# Side-chain replacements in a minibinder against a PIG-L family deacetylase

The target was a PIG-L family deacetylase from Flavobacteriaceae.

Target sequence: MEKRKRRLNQRTILVIVAHPDDETLWCGGTILSNPQDDWYVVSLCRAFDTDRAPRFYKALEALGAQGTMGSLNDDAAQTPLALEKVQEVIETLVPQRAFDLIITHNPSGEYTRHLRHEEVSRAVIQLWSDGVIKAKELWTFAYNDGNGSHIPDVTEGAPLKQLLNTLIWKRKYRIITRIYGFTSKSFEARTTPRREAFWQFKTTMHAMEWIHKDGNAAQFNHL

Starting binder: EVISEEEFEELLEELEDKLDEKEDEYLEKLEAAGNPEEAIEAFVEFMKDVFELFLDMGLSPDQQAKVFGILVDFLKPDLENFYYYVKNR

Structure prediction before any mutation:
Amino acid sequence: MEKRKRRLNQRTILVIVAHPDDETLWCGGTILSNPQDDWYVVSLCRAFDTDRAPRFYKALEALGAQGTMGSLNDDAAQTPLALEKVQEVIETLVPQRAFDLIITHNPSGEYTRHLRHEEVSRAVIQLWSDGVIKAKELWTFAYNDGNGSHIPDVTEGAPLKQLLNTLIWKRKYRIITRIYGFTSKSFEARTTPRREAFWQFKTTMHAMEWIHKDGNAAQFNHL
Amino acid sequence: EVISEEEFEELLEELEDKLDEKEDEYLEKLEAAGNPEEAIEAFVEFMKDVFELFLDMGLSPDQQAKVFGILVDFLKPDLENFYYYVKNR
């Protein structure tokens, strides 16, 4: 018996990622832990990938989220995209409403640098700064592998860190392996994060300062 | 005594669901464990439940090898997860 469209304390949350599976790997545990919130997930690439697109929508169903996909270029050549092109695709796909929270990629990527993740991160932060996408705050994924010196894990300096409930982690793992089809021996399955972490920006000014420093955590530790 | 190939394929289809049920029961106990001894007991019980499913199947040697491979692949992530959660709690 729900008498209100939006419950007290329910957040409306937008997740913007470059590729299908990113939302589950780096945010899936947070989504599954907060089913009371209203989740909308945008994957900017692969809308016309006849294998990946059906899997993305099945993953959203398992996550309890809604969302859509775009067709941002993701060719093997990985030719850099103009900021304005990435912004245009985002604007087309994002619902026209205010959000309590935006979650997206780190300006430096997550484990290793990945051009599309970095381009998406910068475009989202700029659109938020310009008021084109409205939200109270923005989080970015906070993971690293020490430039290959260790298995991927959360960035310890991140202010938002959570060890996932074991059942929540296993639900995420099942989405990665059974819906997205990564075998148990794949890098993705074997490194599916057991912790989730985010950098947190409560103002657009701090987020803009962050992207000018490529997401370097040291720039924010002394304040 | 040895089940047919058709019966074996049906068993494999059911195996995933049975394993998931045992795994979920185990993960609830692991989450609730207040100390390493309780976590170890939960893991041991889980291992017994999984192997009991295997032992009851009436399999040919080739079928046994296939199921054993499935169980190893299924259990390895749980062992890694057990280590991670015990170490990090």

All structures and binding effects described here were computed rather than measured.

## E31M+D78E

In the starting binder, which served as the first lead, Glu31 hydrogen-bonded to target Asn165 and the Thr166 backbone, while binder Asp78 formed a salt bridge with target Lys170. The E31M+D78E mutant was predicted to underperform it by a wide margin. No reliable binding mode emerged. Methionine's inability to reproduce the glutamate's hydrogen bonds may have contributed, but neither replacement was isolated.

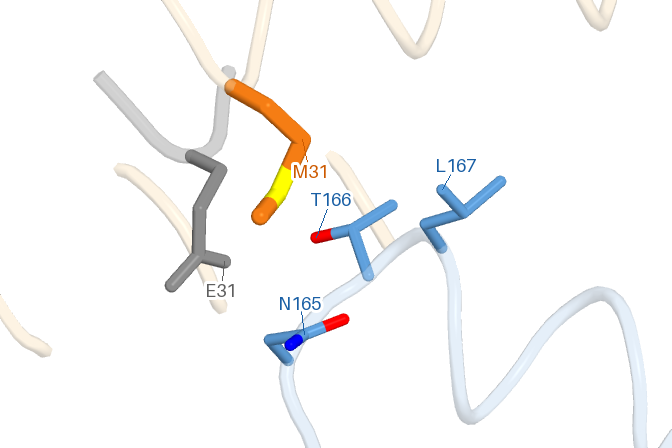
E31M near target Asn165 and Thr166, with the old side chain gray, the new one orange and target residues blue. The close-ups each come from a single predicted structure, whose polar contacts are dashed; only those that persist from model to model count as bonds in the text.

## E80R+N81Y

Binder Glu80 grazed target Arg194, and binder Asn81 hydrogen-bonded to that arginine while resting against target Trp169. Judged against the current lead, the E80R+N81Y mutant's predicted hold was far looser. It could not be placed with confidence. Charge repulsion from the new arginine and crowding by the tyrosine were both plausible causes.

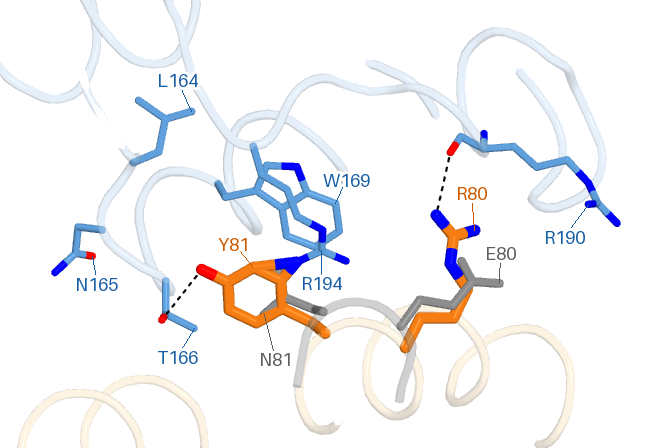
E80R+N81Y near target Trp169 and Arg194.

## E16N+Y84F

Binder Glu16 formed a salt bridge with target Arg178, while binder Tyr84 lay against target Leu163 and Arg194 and hydrogen-bonded to Arg195. The computed binding call for E16N+Y84F was essentially no change, and the current lead was retained. Binder Asn16 made no steady contact, but Phe84 touched all three of the tyrosine's partners. The lost salt bridge and hydroxyl thus appeared dispensable in this combination.

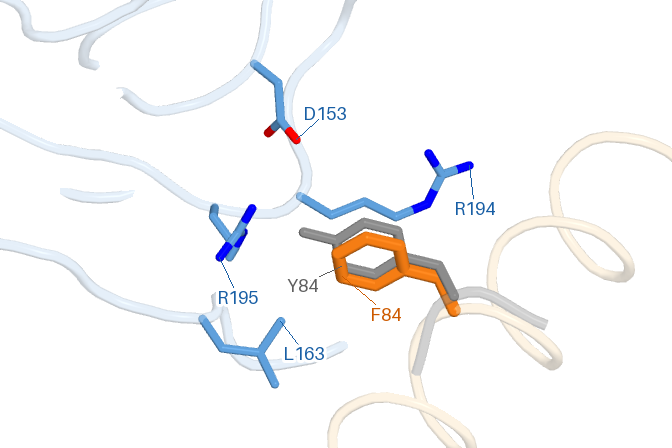
Y84F near target Leu163, Arg194 and Arg195.

## Y84F+Y85R

Beside binder Tyr84, Tyr85 contacted target Leu163, Leu164 and Thr166 and hydrogen-bonded to the Leu164 backbone. The predicted effect of Y84F+Y85R on affinity was detrimental. Binder Phe84 still met target Leu163 and Arg194, whereas binder Arg85 made only a hydrogen bond to target Thr166. Because Y84F had been tolerated alongside E16N, losing the ring at position 85 was the likelier cause.

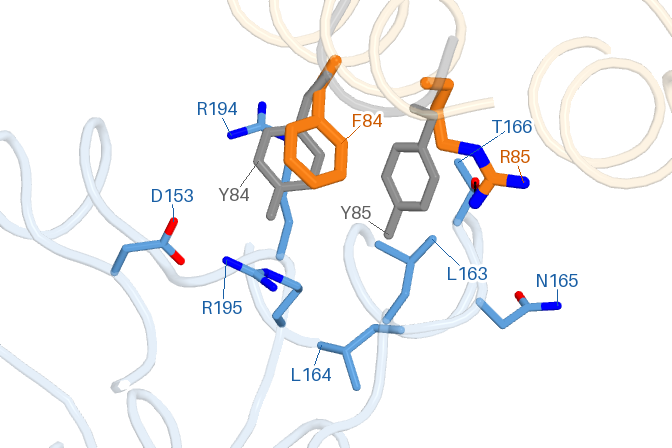
Y84F+Y85R near target Leu163, Leu164, Thr166 and Arg194.

## L27F+R89W

Binder Leu27 nestled among target Thr166, Leu167 and Lys170, while the binder's terminal Arg89 only brushed target Leu163 and Thr166. As modelled, L27F+R89W amounted to a large loss for binding. No dependable complex was obtained. Phenylalanine may have been too bulky for the leucine's site, although the tryptophan could also have contributed.

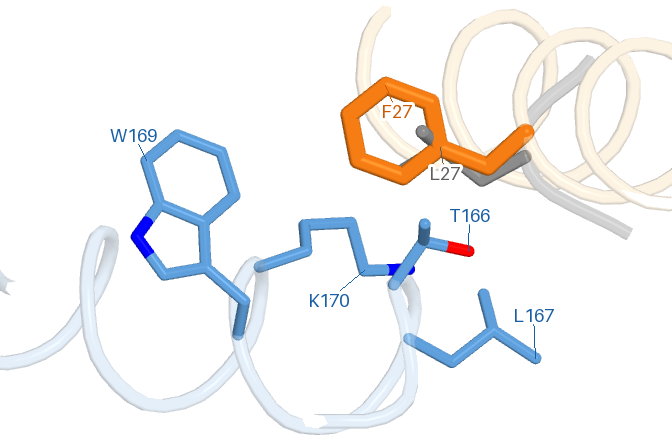
L27F near target Thr166, Leu167 and Lys170.

## E23D+P77V

Glu23, in binder helix 1, formed salt bridges with target Lys170 and Arg174, and Pro77, in binder helix 3, touched target Tyr173. Applied to the current lead, E23D+P77V was predicted to favor binding, and both replacements were carried forward. Binder Asp23 kept both salt bridges, while Val77 reached target Trp169 and Lys170 as well as Tyr173. Broader nonpolar contact offered one explanation, but the two contributions were not separated.

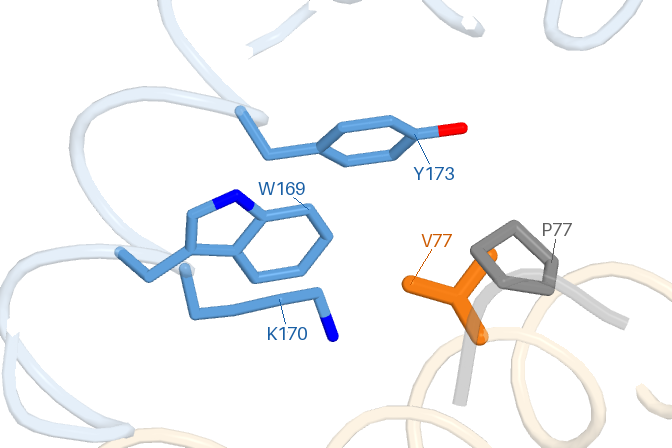
P77V near target Trp169, Lys170 and Tyr173.

## F74L

Binder Phe74 made only glancing contact with target Lys170 and Arg178. The binder with F74L was predicted to underperform the current lead. Leu74 still skimmed target Lys170, but binder Glu16 lost target Arg178 and binder Leu30 lost target Thr166. The ring may therefore have helped position the binder's helices.

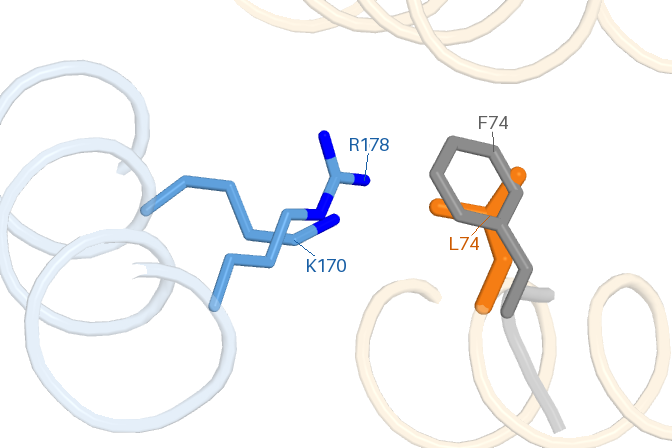
F74L near target Lys170 and Arg178.

## D20W

Binder Asp20 formed salt bridges with target Arg174 and Arg178. Relative to the current lead, the D20W mutant's modelled hold was much looser. Trp20 lay against target Arg174, Thr177 and Arg178, and the binder shifted, rearranging contacts along helix 1. The added surface apparently could not substitute for a negative charge between two arginines.

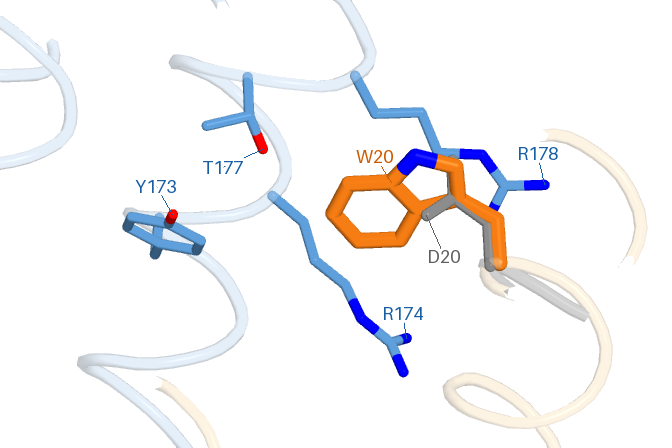
D20W near target Arg174, Thr177 and Arg178, with the old binder superimposed on the new pose.

## E31M+K66R

Binder Glu31 touched target Asn165 and hydrogen-bonded to the Thr166 side chain and backbone, whereas binder Lys66 had no consistent partner. The computed call for E31M+K66R was a large loss of binding. Met31 retained only the contact with target Asn165, and binder Arg66 remained unengaged. The missing hydrogen bonds were the likeliest cause, consistent with E31M+D78E, although E31M was never tested alone.

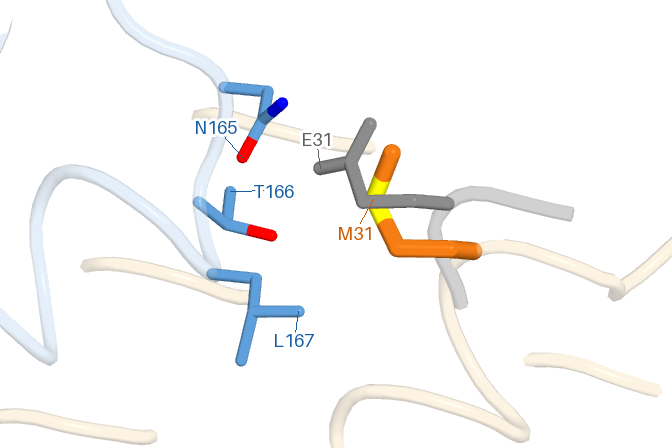
E31M near target Asn165, Thr166 and Leu167.

## E16F+Y85D

In the current lead, binder Glu16 paired with target Arg178, and binder Tyr85 rested on target Thr166. The expected effect of E16F+Y85D on affinity was strongly detrimental. The binder moved, bringing Phe16 against target Thr166, Leu167 and Lys170. Binder Asp85 had no steady partner, and binder Leu30 and Glu31 lost contacts. Removing one ring and exposing another may each have encouraged the displacement.

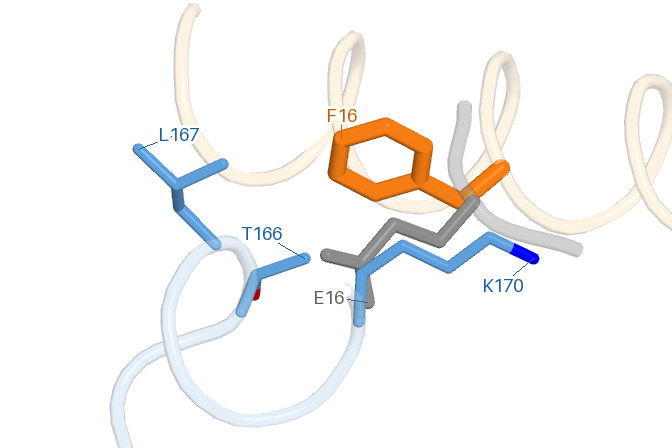
E16F near target Thr166, Leu167 and Lys170, with the old binder superimposed on the new pose.

## K87E

Lys87, in binder helix 3, made no lasting contact with the target. Introduced into the current lead, K87E was predicted to favor binding and was carried forward. Glu87 had no steady partner either, so contacts did not explain the gain. A more negative binder may have better complemented this lysine- and arginine-rich site.

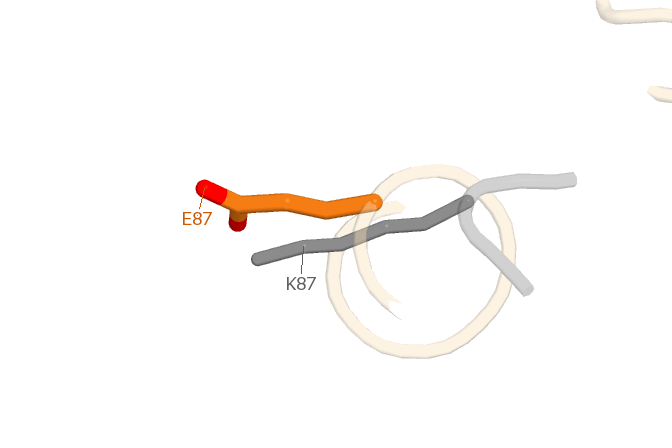
K87E, with no target residue close enough to be drawn.

## G69E

Gly69, also in binder helix 3, lacked a stable target contact. The binder with G69E was predicted to roughly match the current lead and was not adopted. Glu69 likewise found no partner, suggesting that extra negative charge was not useful at every position.

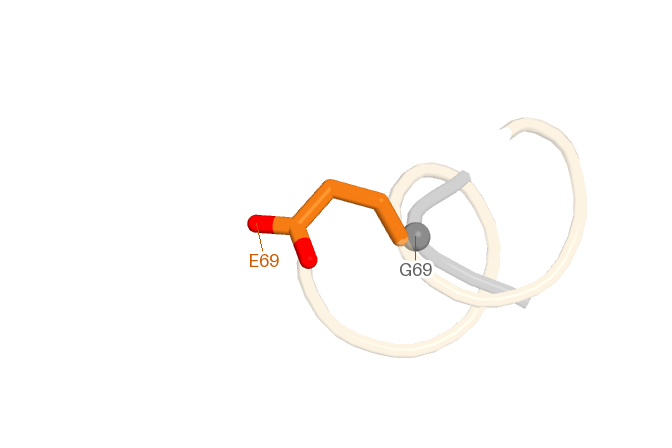
G69E, with no target residue near enough to be shown.

## D20Q

Binder Asp20 still bridged target Arg174 and Arg178. Compared with the current lead, the D20Q mutant's predicted hold was far looser. Gln20 touched the first arginine and hydrogen-bonded to the second, but both salt bridges were gone. Together with D20W, this pointed to a need for the charge, although both replacements were also larger than aspartate.

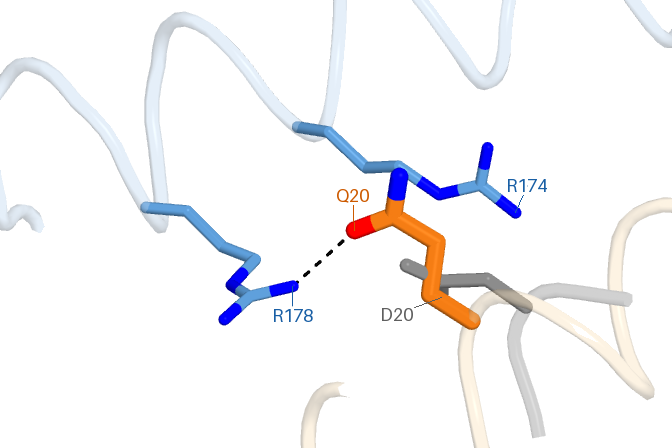
D20Q near target Arg174 and Arg178.

## F74L+Y85S

Binder Phe74 grazed target Arg178, while binder Tyr85 contacted target Leu163, Leu164, Thr166 and Arg194 and hydrogen-bonded to the Leu164 backbone. The computed binding call for F74L+Y85S was a loss. Binder Leu74 brushed target Lys170, and binder Ser85 made no steady contact. New interactions elsewhere, including a salt bridge from binder Glu80 to target Arg194, apparently failed to compensate. Since F74L had been unfavorable alone, the serine's share was uncertain.

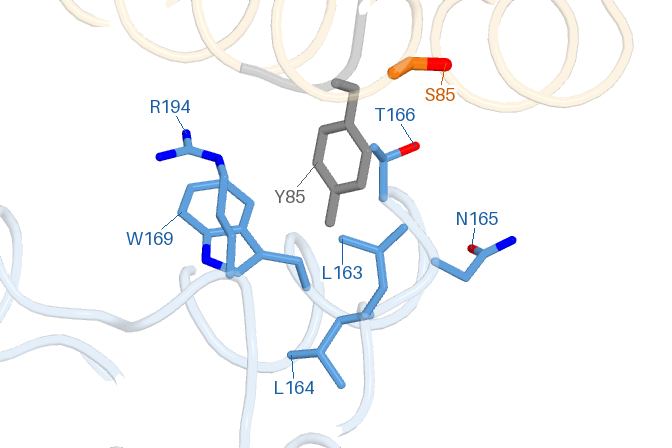
Y85S near target Leu163, Leu164, Thr166 and Arg194.

## Y84F+Y85E

Binder Tyr84 and Tyr85 both lay against target Leu163 and Arg194, with the latter tyrosine also engaging target Leu164 and Thr166. The predicted effect of Y84F+Y85E on affinity was severely detrimental. Binder Phe84 preserved its predecessor's contacts, but Glu85 reached only target Thr166, and binder Leu27 and Glu28 lost contacts. This again implicated position 85.

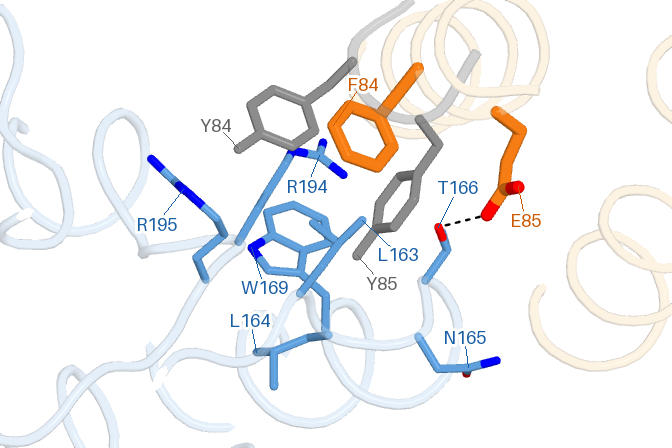
Y84F+Y85E near target Leu163, Thr166 and Arg194.

## Y85E

Y85E alone replaced the binder tyrosine that spanned target Leu163, Leu164, Thr166 and Arg194. As modelled, it represented a large loss for binding. Glu85 made only a hydrogen bond to target Thr166, and binder Leu27, Glu28 and Leu30 lost contacts. The penalty thus did not require Y84F and probably reflected loss of the tyrosine's packing and its hydrogen bond to the target backbone.

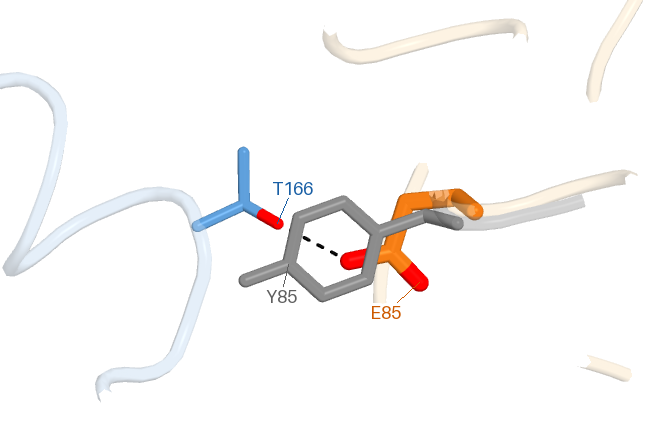
Y85E near target Thr166, with the old binder superimposed on the new pose.

## E23D+P77V+K87E

The best design carried E23D+P77V+K87E. It was predicted to bind far better than the starting binder, with a confidently modelled interface.

Final binder: EVISEEEFEELLEELEDKLDEKDDEYLEKLEAAGNPEEAIEAFVEFMKDVFELFLDMGLSPDQQAKVFGILVDFLKVDLENFYYYVENR

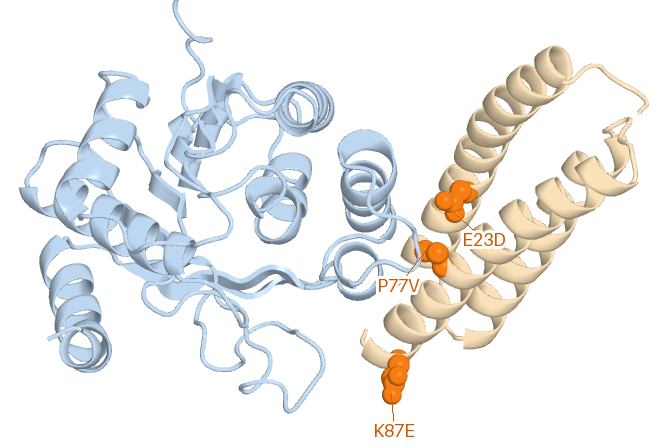
The final complex, with the target pale blue, the binder pale orange and side chains that differ from the start as orange spheres.

The predictions favored an acidic face on binder helix 1 opposite target Lys170, Arg174 and Arg178. Binder Asp20 was central to it, accompanied by Asp23 and Asp24, whereas Glu16 appeared less important. Further along, the models supported keeping binder Leu27 for a close nonpolar fit and Glu31 for hydrogen bonds to target Asn165 and Thr166.

On binder helix 3, the favored arrangement placed Val77 against target Trp169 and Tyr173 and retained binder Asp78 and Asn81 as polar partners for target Lys170 and Arg194, respectively. It also included binder Phe74, an aromatic ring at position 84, Glu87 outside the contact surface and especially Tyr85, since every mutant lacking that tyrosine fared worse. The predictions argued against neutralizing binder position 20 or removing the rings at 74 and 85 and, on the weaker evidence of paired replacements, against methionine at 31 or bulky aromatics at 27 and 81.